# Side-chain swaps in a nanobody against an Alkalicoccus EVE domain-containing protein

The target was an EVE domain-containing protein from Alkalicoccus.

Target sequence: MAQQSSSYLLNTNFKYNPEAHEAMLREGKAAAFYSPWKEKIERIQEGDRVFLYQSGTGIVAVGIGSGILDTQEYRGDPEEEYFTPLDQFHILKTPLSAPEMRQAAQSQFMFAQTMIALKQAQSDRLWNYIQENRL

Starting nanobody, numbered sequentially rather than by an antibody scheme: EVQLQESGGGLVQAGGSLRLSCAASGRTSDIVQVGWFRQAPGKEREFVAEIYWDSGSTYYADSVKGRFTISRDNAKNTVYLQMNSLKPEDTAVYYCAAEAETGYAQVYWGQGTQVTVSS

Computed backbone of the complex, before any changes:
């Protein structure tokens, strides 16, 4: 029997760390840095939807959790980046802005901190809209 | 870190106007966007309007389009919400919030200001 997957909106922190944002898009991964933020990546399981969100722009990419959690050195500090590769990774042809996210999901989105879980209905509507209109 | 101070709430008759202010202080160069949210008794907090800090682009909830205008004064690091043609259903506590990126994405909230619209 298939398990119900979770869904996450992950803020790429582009303004502060554009190189990390760009690496997430280039390598097709979800990543976060330093405690307590890096440990949030542990929540992403195989089959989970991940929406990469850029503040000021919107959703810029989507993918599916691989179930692989890995770590690497960040800025000379061991194990300060946690990351999970994303399967079926797609960069959107046109980013989905926050107003468009609210309209597509028929939901009120609050401003996102590093990573938030989406309700199932929000995720289904958002995912389906992106698959049909923005890839 | 960023601190937000709201002002301008009060009691107003239906059809009237109010202007809310949100003064930002601290590390304001880290702000990406500022928004207004509201919460009526017994309801979830809902989005009202937002403005992106660098571009100045604005967005509104459908329920306030055409009646509310969000703007900012760059010199004062202040965001305004001009509320016209007010209705009793606009009665709520109004909060400003800022999304900032300082090493991690962070959201800062004001304390809220009450707006009451009487019939």
């Amino acid at each position: 029997m298939a398990q119900q997957s979770s869904s996450y909106l992950l803020n790429t922190n582009f303004k502060y760390n554009p190189e990390a944002h760009e690496a997430m898009l280039r390598e097709g991964k979800a990543a976060a840095f330093y405690s307590p933020w890096k440990e949030k990546i542990e929540r992403i399981q195989e089959g989970d939807r991940v929406f990469l969100y850029q503040s000021g722009t919107g959703i810029v990419a989507v993918g599916i959790g691989s179930g692989i959690l890995d770590t690497q050195e960040y800025r000379g500090d061991p194990e300060e980046e946690y990351f999970t590769p994303l399967d079926q990774f797609h960069i959107l042809k046109t980013p989905l802005s926050a107003p468009e996210m609210r309209q597509a999901a028929q939901s009120q989105f609050m401003f996102a901190q590093t990573m938030i879980a989406l309700k199932q209905a929000q995720s289904d509507r958002l995912w389906n809209y992106i698959q049909e209109n923005r890839l | 870190e960023v601190q937000l101070q709201e002002s301008g709430g009060g009691l107003v008759q239906a059809g009237g106007s109010l202007r809310l202010s949100c003064a930002a202080s601290g590390r304001t160069s880290d702000i990406v966007q500022v928004g207004w949210f509201r919460q009526a008794p017994g309801k979830e907090r809902e989005f009202v309007a937002e403005i992106y800090w660098d571009s100045g682009s604005t967005y509104y909830a459908d329920s306030v389009k055409g009646r509310f205008t969000i703007s900012r004064d760059n010199a004062k690091n202040t965001v305004y919400l001009q509320m016209n043609s007010l209705k009793p259903e606009d009665t709520a506590v109004y909060y400003c919030a800022a999304e900032a990126e300082t090493g991690y994405a962070q959201v800062y909230w004001g304390q809220g200001t009450q707006v009451t619209v009487s019939s």

All structures and binding effects here were computed, not measured, and may be mistaken.

## Trial 1: A97T and E99Y

There was reason to expect that A97T and E99Y together, both in CDR3, made binding weaker. The binder's Ala97 and Glu99 had rested against target Phe111, and Glu99 had hydrogen-bonded to target Asn11 and Ser55. The variant could not be placed reliably. A bulky tyrosine may have disrupted those bonds, but the threonine could also have been responsible. The starting design remained the running best.

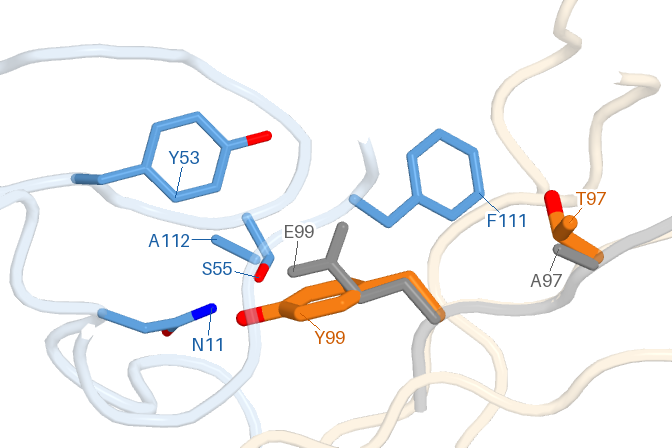
A97T and E99Y laid onto the earlier design's pose, with old side chains gray, new ones orange, and target Asn11, Tyr53, Ser55, Phe111 and Ala112 blue. Each close-up shows one of several predicted models, with close polar atoms joined by dashes; the text follows the consensus of the predictions, so the two can differ.

## Trial 2: G103H and A105P

Put simply, the CDR3 swaps G103H and A105P were predicted to make the binder stick far more tightly. His103 kept glycine's backbone hydrogen bond to target Asn13. Pro105 gave up alanine's backbone bond to that residue, but extended its packing from target Asn11 and Gln113 to include Asn13 and Thr114. Nearby, binder Thr102 gained a backbone bond to Asn13, while binder Val32 and Glu101 lost interactions with target Ser55.

Proline restricts the backbone and may have steadied the loop, although neither swap was tested alone. Both entered the running best.

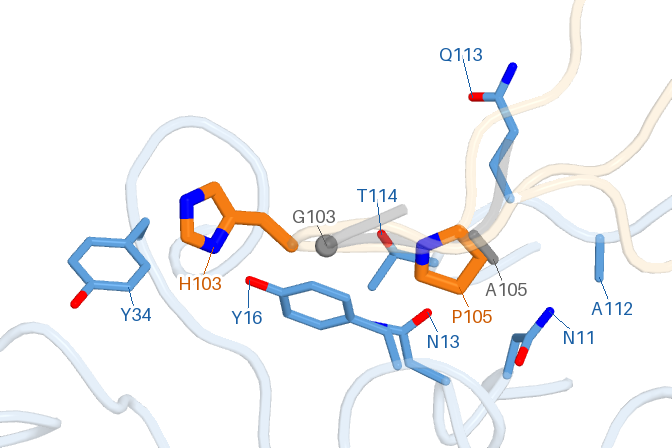
G103H and A105P with target Asn11, Asn13, Tyr16, Tyr34, Gln113 and Thr114.

## Trial 3: G35D

Modeling suggested that, upon G35D in CDR1, the binder lost much of its affinity. Gly35 had only grazed target Phe111, and no dependable complex emerged with aspartate. In this design, there may have been little room for a charged group beside the aromatic ring. The swap was dropped.

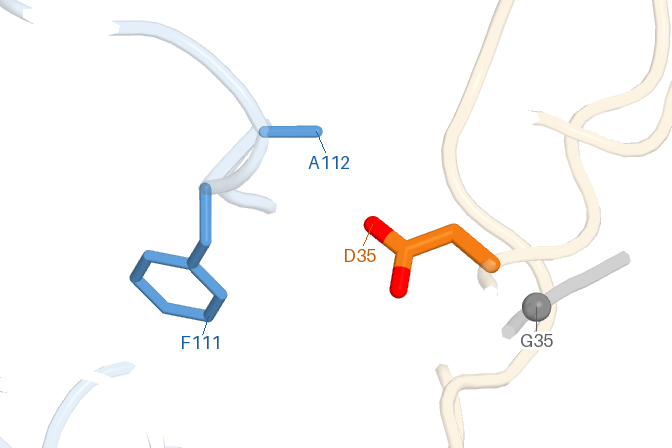
G35D with target Phe111 and Ala112.

## Trial 4: Y59K

The CDR2 swap Y59K was expected to make binding much weaker. Tyr59 had lain against target Pro99, whereas the lysine variant had no clear binding position. Losing the ring and bringing a positive charge near target Arg102 could both have hurt. The running best kept tyrosine.

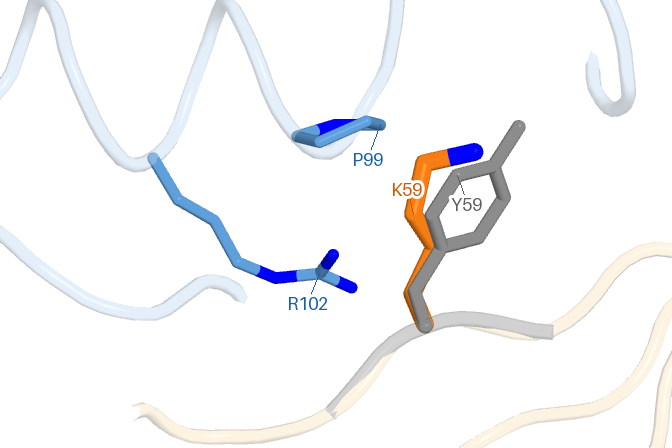
Y59K laid onto the earlier design's pose, with target Pro99 and Arg102.

## Trial 5: P105H

In short, P105H in CDR3 greatly loosened the binder's predicted hold. Pro105 had nestled among target Asn11, Asn13, Gln113 and Thr114, and with histidine the complex became uncertain. The larger ring probably suited that space poorly and lacked proline's backbone restraint. Proline stayed.

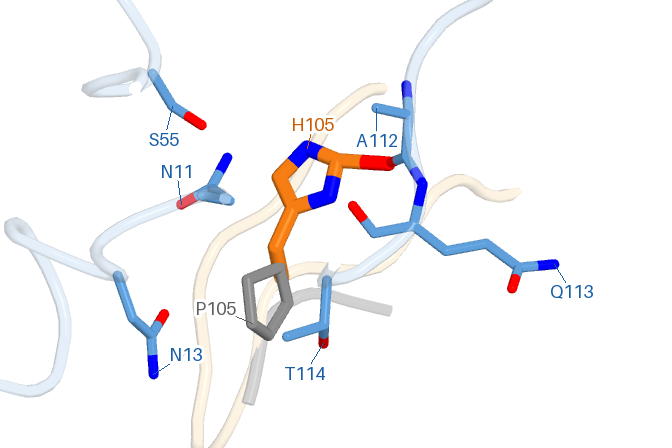
P105H with target Asn11, Asn13, Gln113 and Thr114.

## Trial 6: A97F

Modeling pointed to a large loss of affinity upon A97F in CDR3. Alanine's methyl group had already reached target Phe111, so a second aromatic ring may have crowded it rather than stacking with it. No trustworthy structure was available to confirm this, and the swap was discarded.

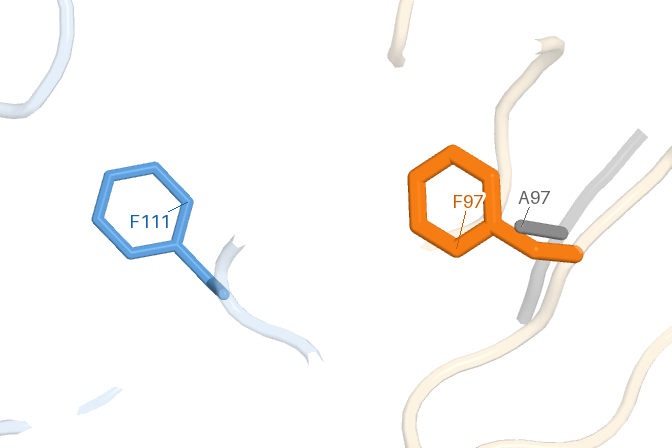
A97F with target Phe111.

## Trial 7: E99N

There was reason to expect weaker binding from E99N in CDR3. Glu99 had hydrogen-bonded to target Asn11 and Ser55. The shorter, neutral asparagine kept only the Ser55 bond and leaned on target Phe111, while binder Arg45 lost contact with target Met110. Glutamate's reach or charge seemed to matter, and it was retained.

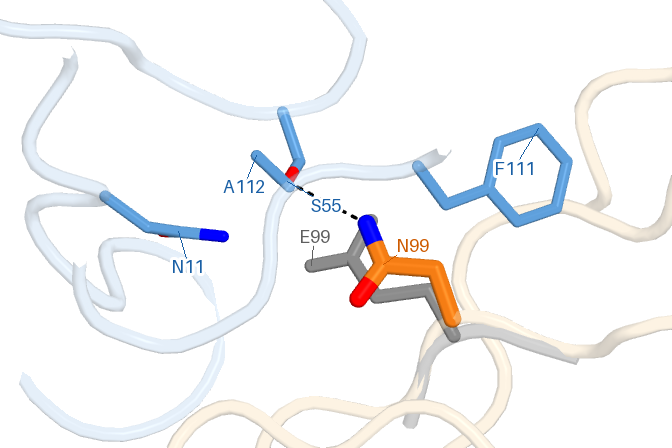
E99N with target Asn11, Ser55, Phe111 and Ala112.

## Trial 8: T102L

Put simply, T102L in CDR3 was predicted to make the binder stick far less tightly. Thr102 had bonded to target Asn13 through its backbone, and the leucine variant found no convincing fit. Leucine has the same backbone groups, so that contact alone did not explain the loss, though threonine may have supported the loop's shape. The running best was unchanged.

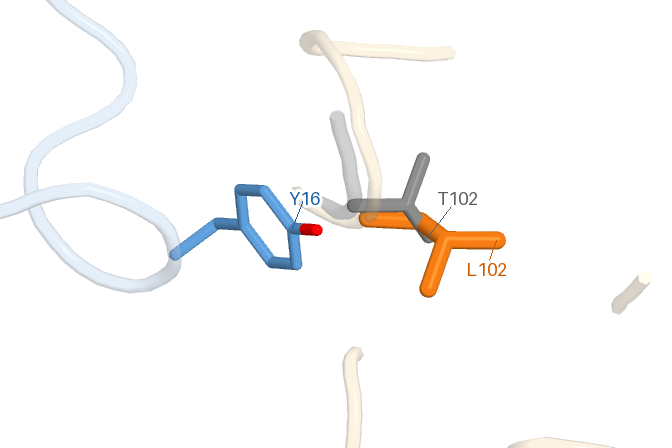
T102L with target Tyr16.

## Trial 9: Y59M

Modeling suggested that, upon Y59M in CDR2, the binder lost affinity. Methionine touched target Pro99 as tyrosine had, but binder Ser29 lost its backbone hydrogen bond to target Lys15. A flexible, greasy chain was apparently a poorer partner for this patch, and it was not kept.

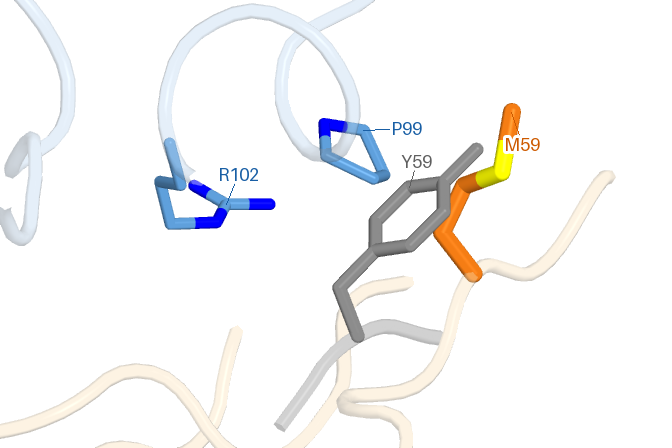
Y59M with target Pro99 and Arg102.

## Trial 10: Y59N

There was reason to expect that Y59N, at the same CDR2 position, made binding stronger. Asparagine preserved the contact with target Pro99 and added no new ones, so the contacts left the gain unexplained. A compact, neutral amide may have suited the surroundings of target Arg102. Y59N joined the running best.

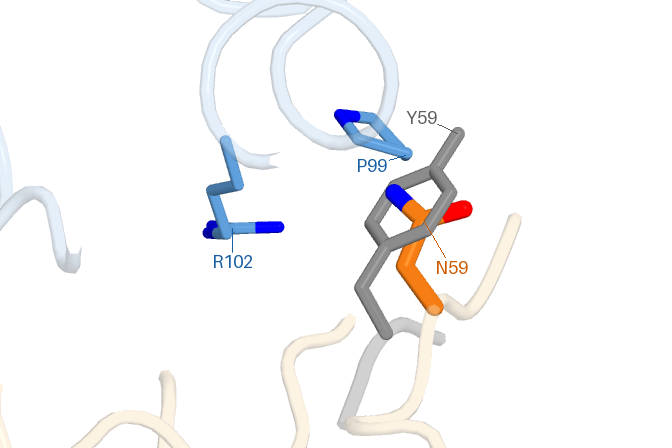
Y59N with target Pro99 and Arg102.

## Trial 11: H103Y and P105R

In plain terms, pairing H103Y with P105R in CDR3 made the predicted grip much looser. His103 had made a backbone bond to target Asn13, and Pro105 had fitted against that residue and its neighbors. The variant's placement was unreliable. Losing proline was a plausible cause, given P105H, but tyrosine's share could not be separated. Neither swap was kept.

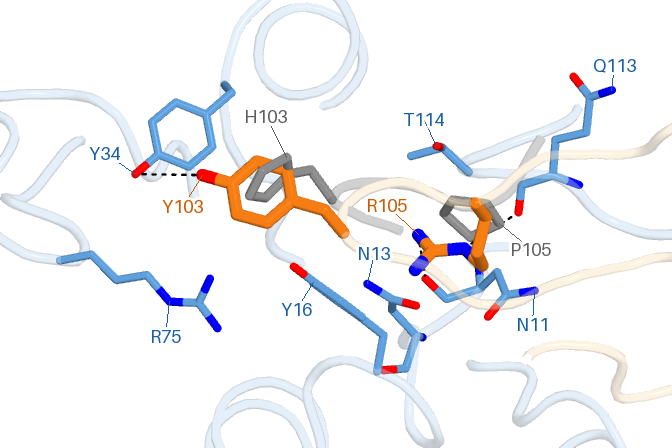
H103Y and P105R with target Asn11, Asn13, Tyr16, Tyr34, Arg75, Gln113 and Thr114.

## Trial 12: Y104I

Modeling indicated that the binder gained affinity upon Y104I in CDR3. Tyr104 had sat against target Trp37. Isoleucine contacted both Trp37 and target Tyr34, and binder His103 also reached Tyr34. The smaller, branched hydrophobic side chain may have let the loop settle closer to this aromatic patch. Y104I was carried forward.

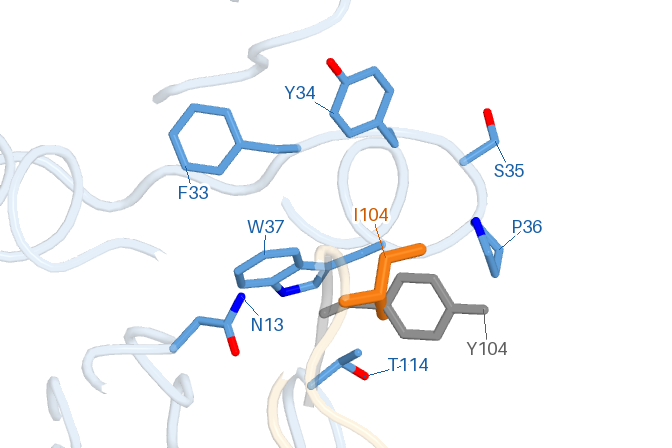
Y104I with target Phe33, Tyr34, Ser35, Pro36 and Trp37.

## Trial 13: G35D

G35D in CDR1, tried on the current running best, was expected to make binding stronger. Glycine had skimmed target Phe111, whereas aspartate skimmed target Met110, and the larger changes lay elsewhere. Binder Arg45 gained a backbone hydrogen bond to target Gln108, binder Phe47 packed against that glutamine, and binder Glu99 met Met110. In exchange, binder Gln33 and Phe37 came away from Phe111, and Gln33 lost a hydrogen bond to target Ser55.

The same swap had fared very badly in trial 3, before Y59N and Y104I were present. One or both may have allowed the interface to shift around the aspartate. This time it entered the running best.

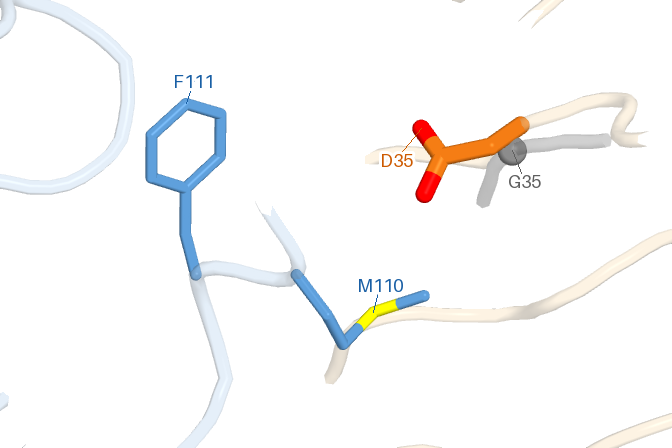
G35D with target Met110 and Phe111.

## Trial 14: D30E

Put simply, D30E in CDR1 was predicted to leave the binder sticking about as before. Both acidic side chains made only glancing contact with target Lys15, so the extra length probably had little to act on. Asp30 stayed.

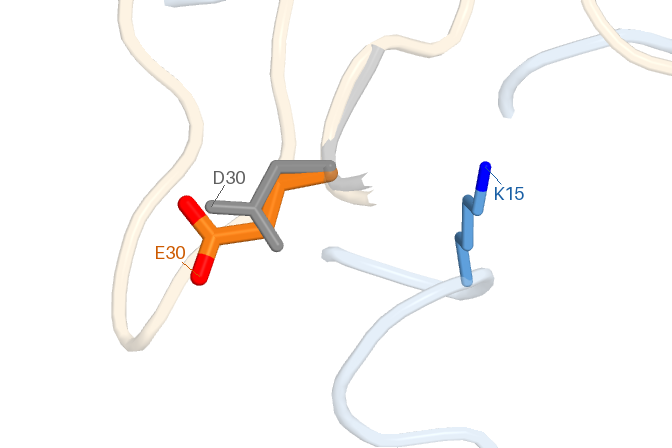
D30E with target Lys15.

## Trial 15: D35N

Modeling suggested that, upon D35N in CDR1, the binder lost affinity. Both residues merely brushed target Met110, so the contacts offered no explanation. Because the two are similar in size, aspartate's charge or hydrogen-bonding pattern probably mattered. The running best kept Asp35.

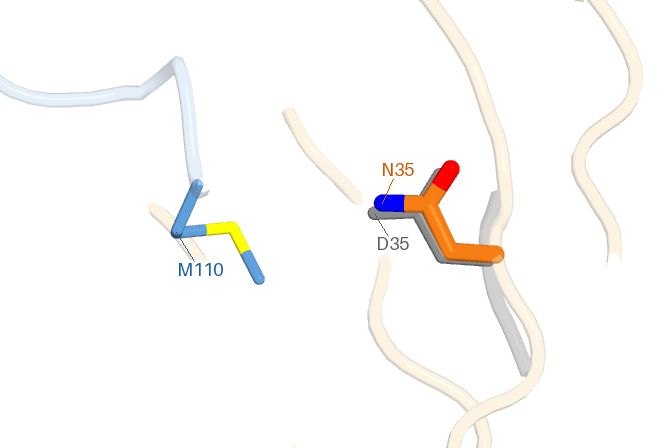
D35N with target Met110.

## Trial 16: N59T

There was reason to expect that N59T in CDR2 made binding weaker. Threonine met target Pro99 just as asparagine had, leaving the cause unclear. Being small and polar was apparently not enough, and the amide's geometry may have counted. Asn59 stayed.

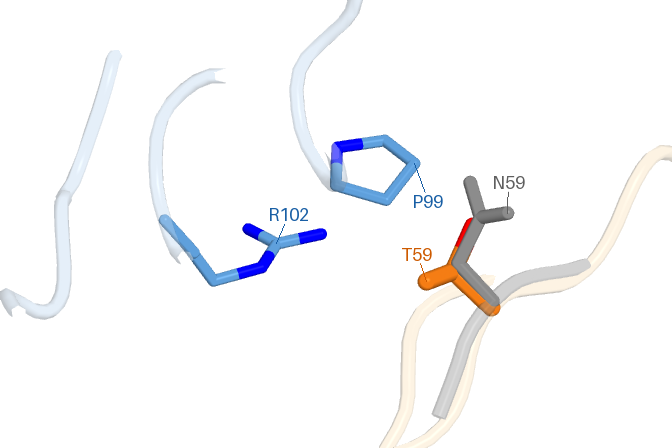
N59T with target Pro99 and Arg102.

## The final design and what this target wanted

The overall best design: EVQLQESGGGLVQAGGSLRLSCAASGRTSDIVQVDWFRQAPGKEREFVAEIYWDSGSTNYADSVKGRFTISRDNAKNTVYLQMNSLKPEDTAVYYCAAEAETHIPQVYWGQGTQVTVSS

It carried G35D, Y59N, G103H, Y104I and A105P. Its interface was modeled with confidence, and its predicted binding was far better than that of the starting design.

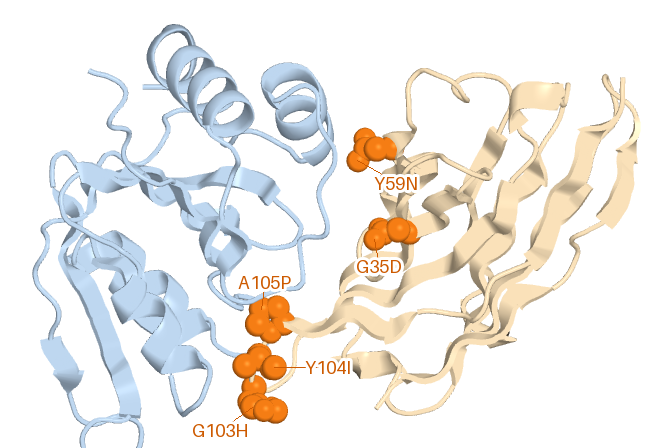
The whole final complex, with the target pale blue, the binder pale orange and the side chains that differ from the start as orange spheres.

The predictions favored a CDR3 fitted closely around target Asn13. Binder Glu101 hydrogen-bonded to target Ser55 and the backbone of target Phe14 and Lys15, while binder Thr102 and His103 held Asn13 through their backbones. Beside them, the preferred side chains were a branched hydrophobic one at 104, against target Trp37, and proline at 105. Glutamate was favored at 99, where it ended up bonded to the backbone of target Phe111 and Ala112.

Several untested positions also carried the modeled interface. Binder Phe37, Val107 and Trp109 gave target Met110 hydrophobic partners, and the backbones of binder Arg45 and Phe47 bonded to target Gln108. Binder Glu50 and Asp54 formed salt bridges with target Arg102 and Lys15, respectively, and that lysine also bonded to the backbone of binder Ser29 and Ile31.

Elsewhere in the binder, the predictions favored a small alanine at 97, asparagine at 59, and aspartate at 35 only once Asn59 and Ile104 were present. They argued against bulk at 97, leucine at 102, large replacements for Pro105, and lysine at 59 near target Arg102.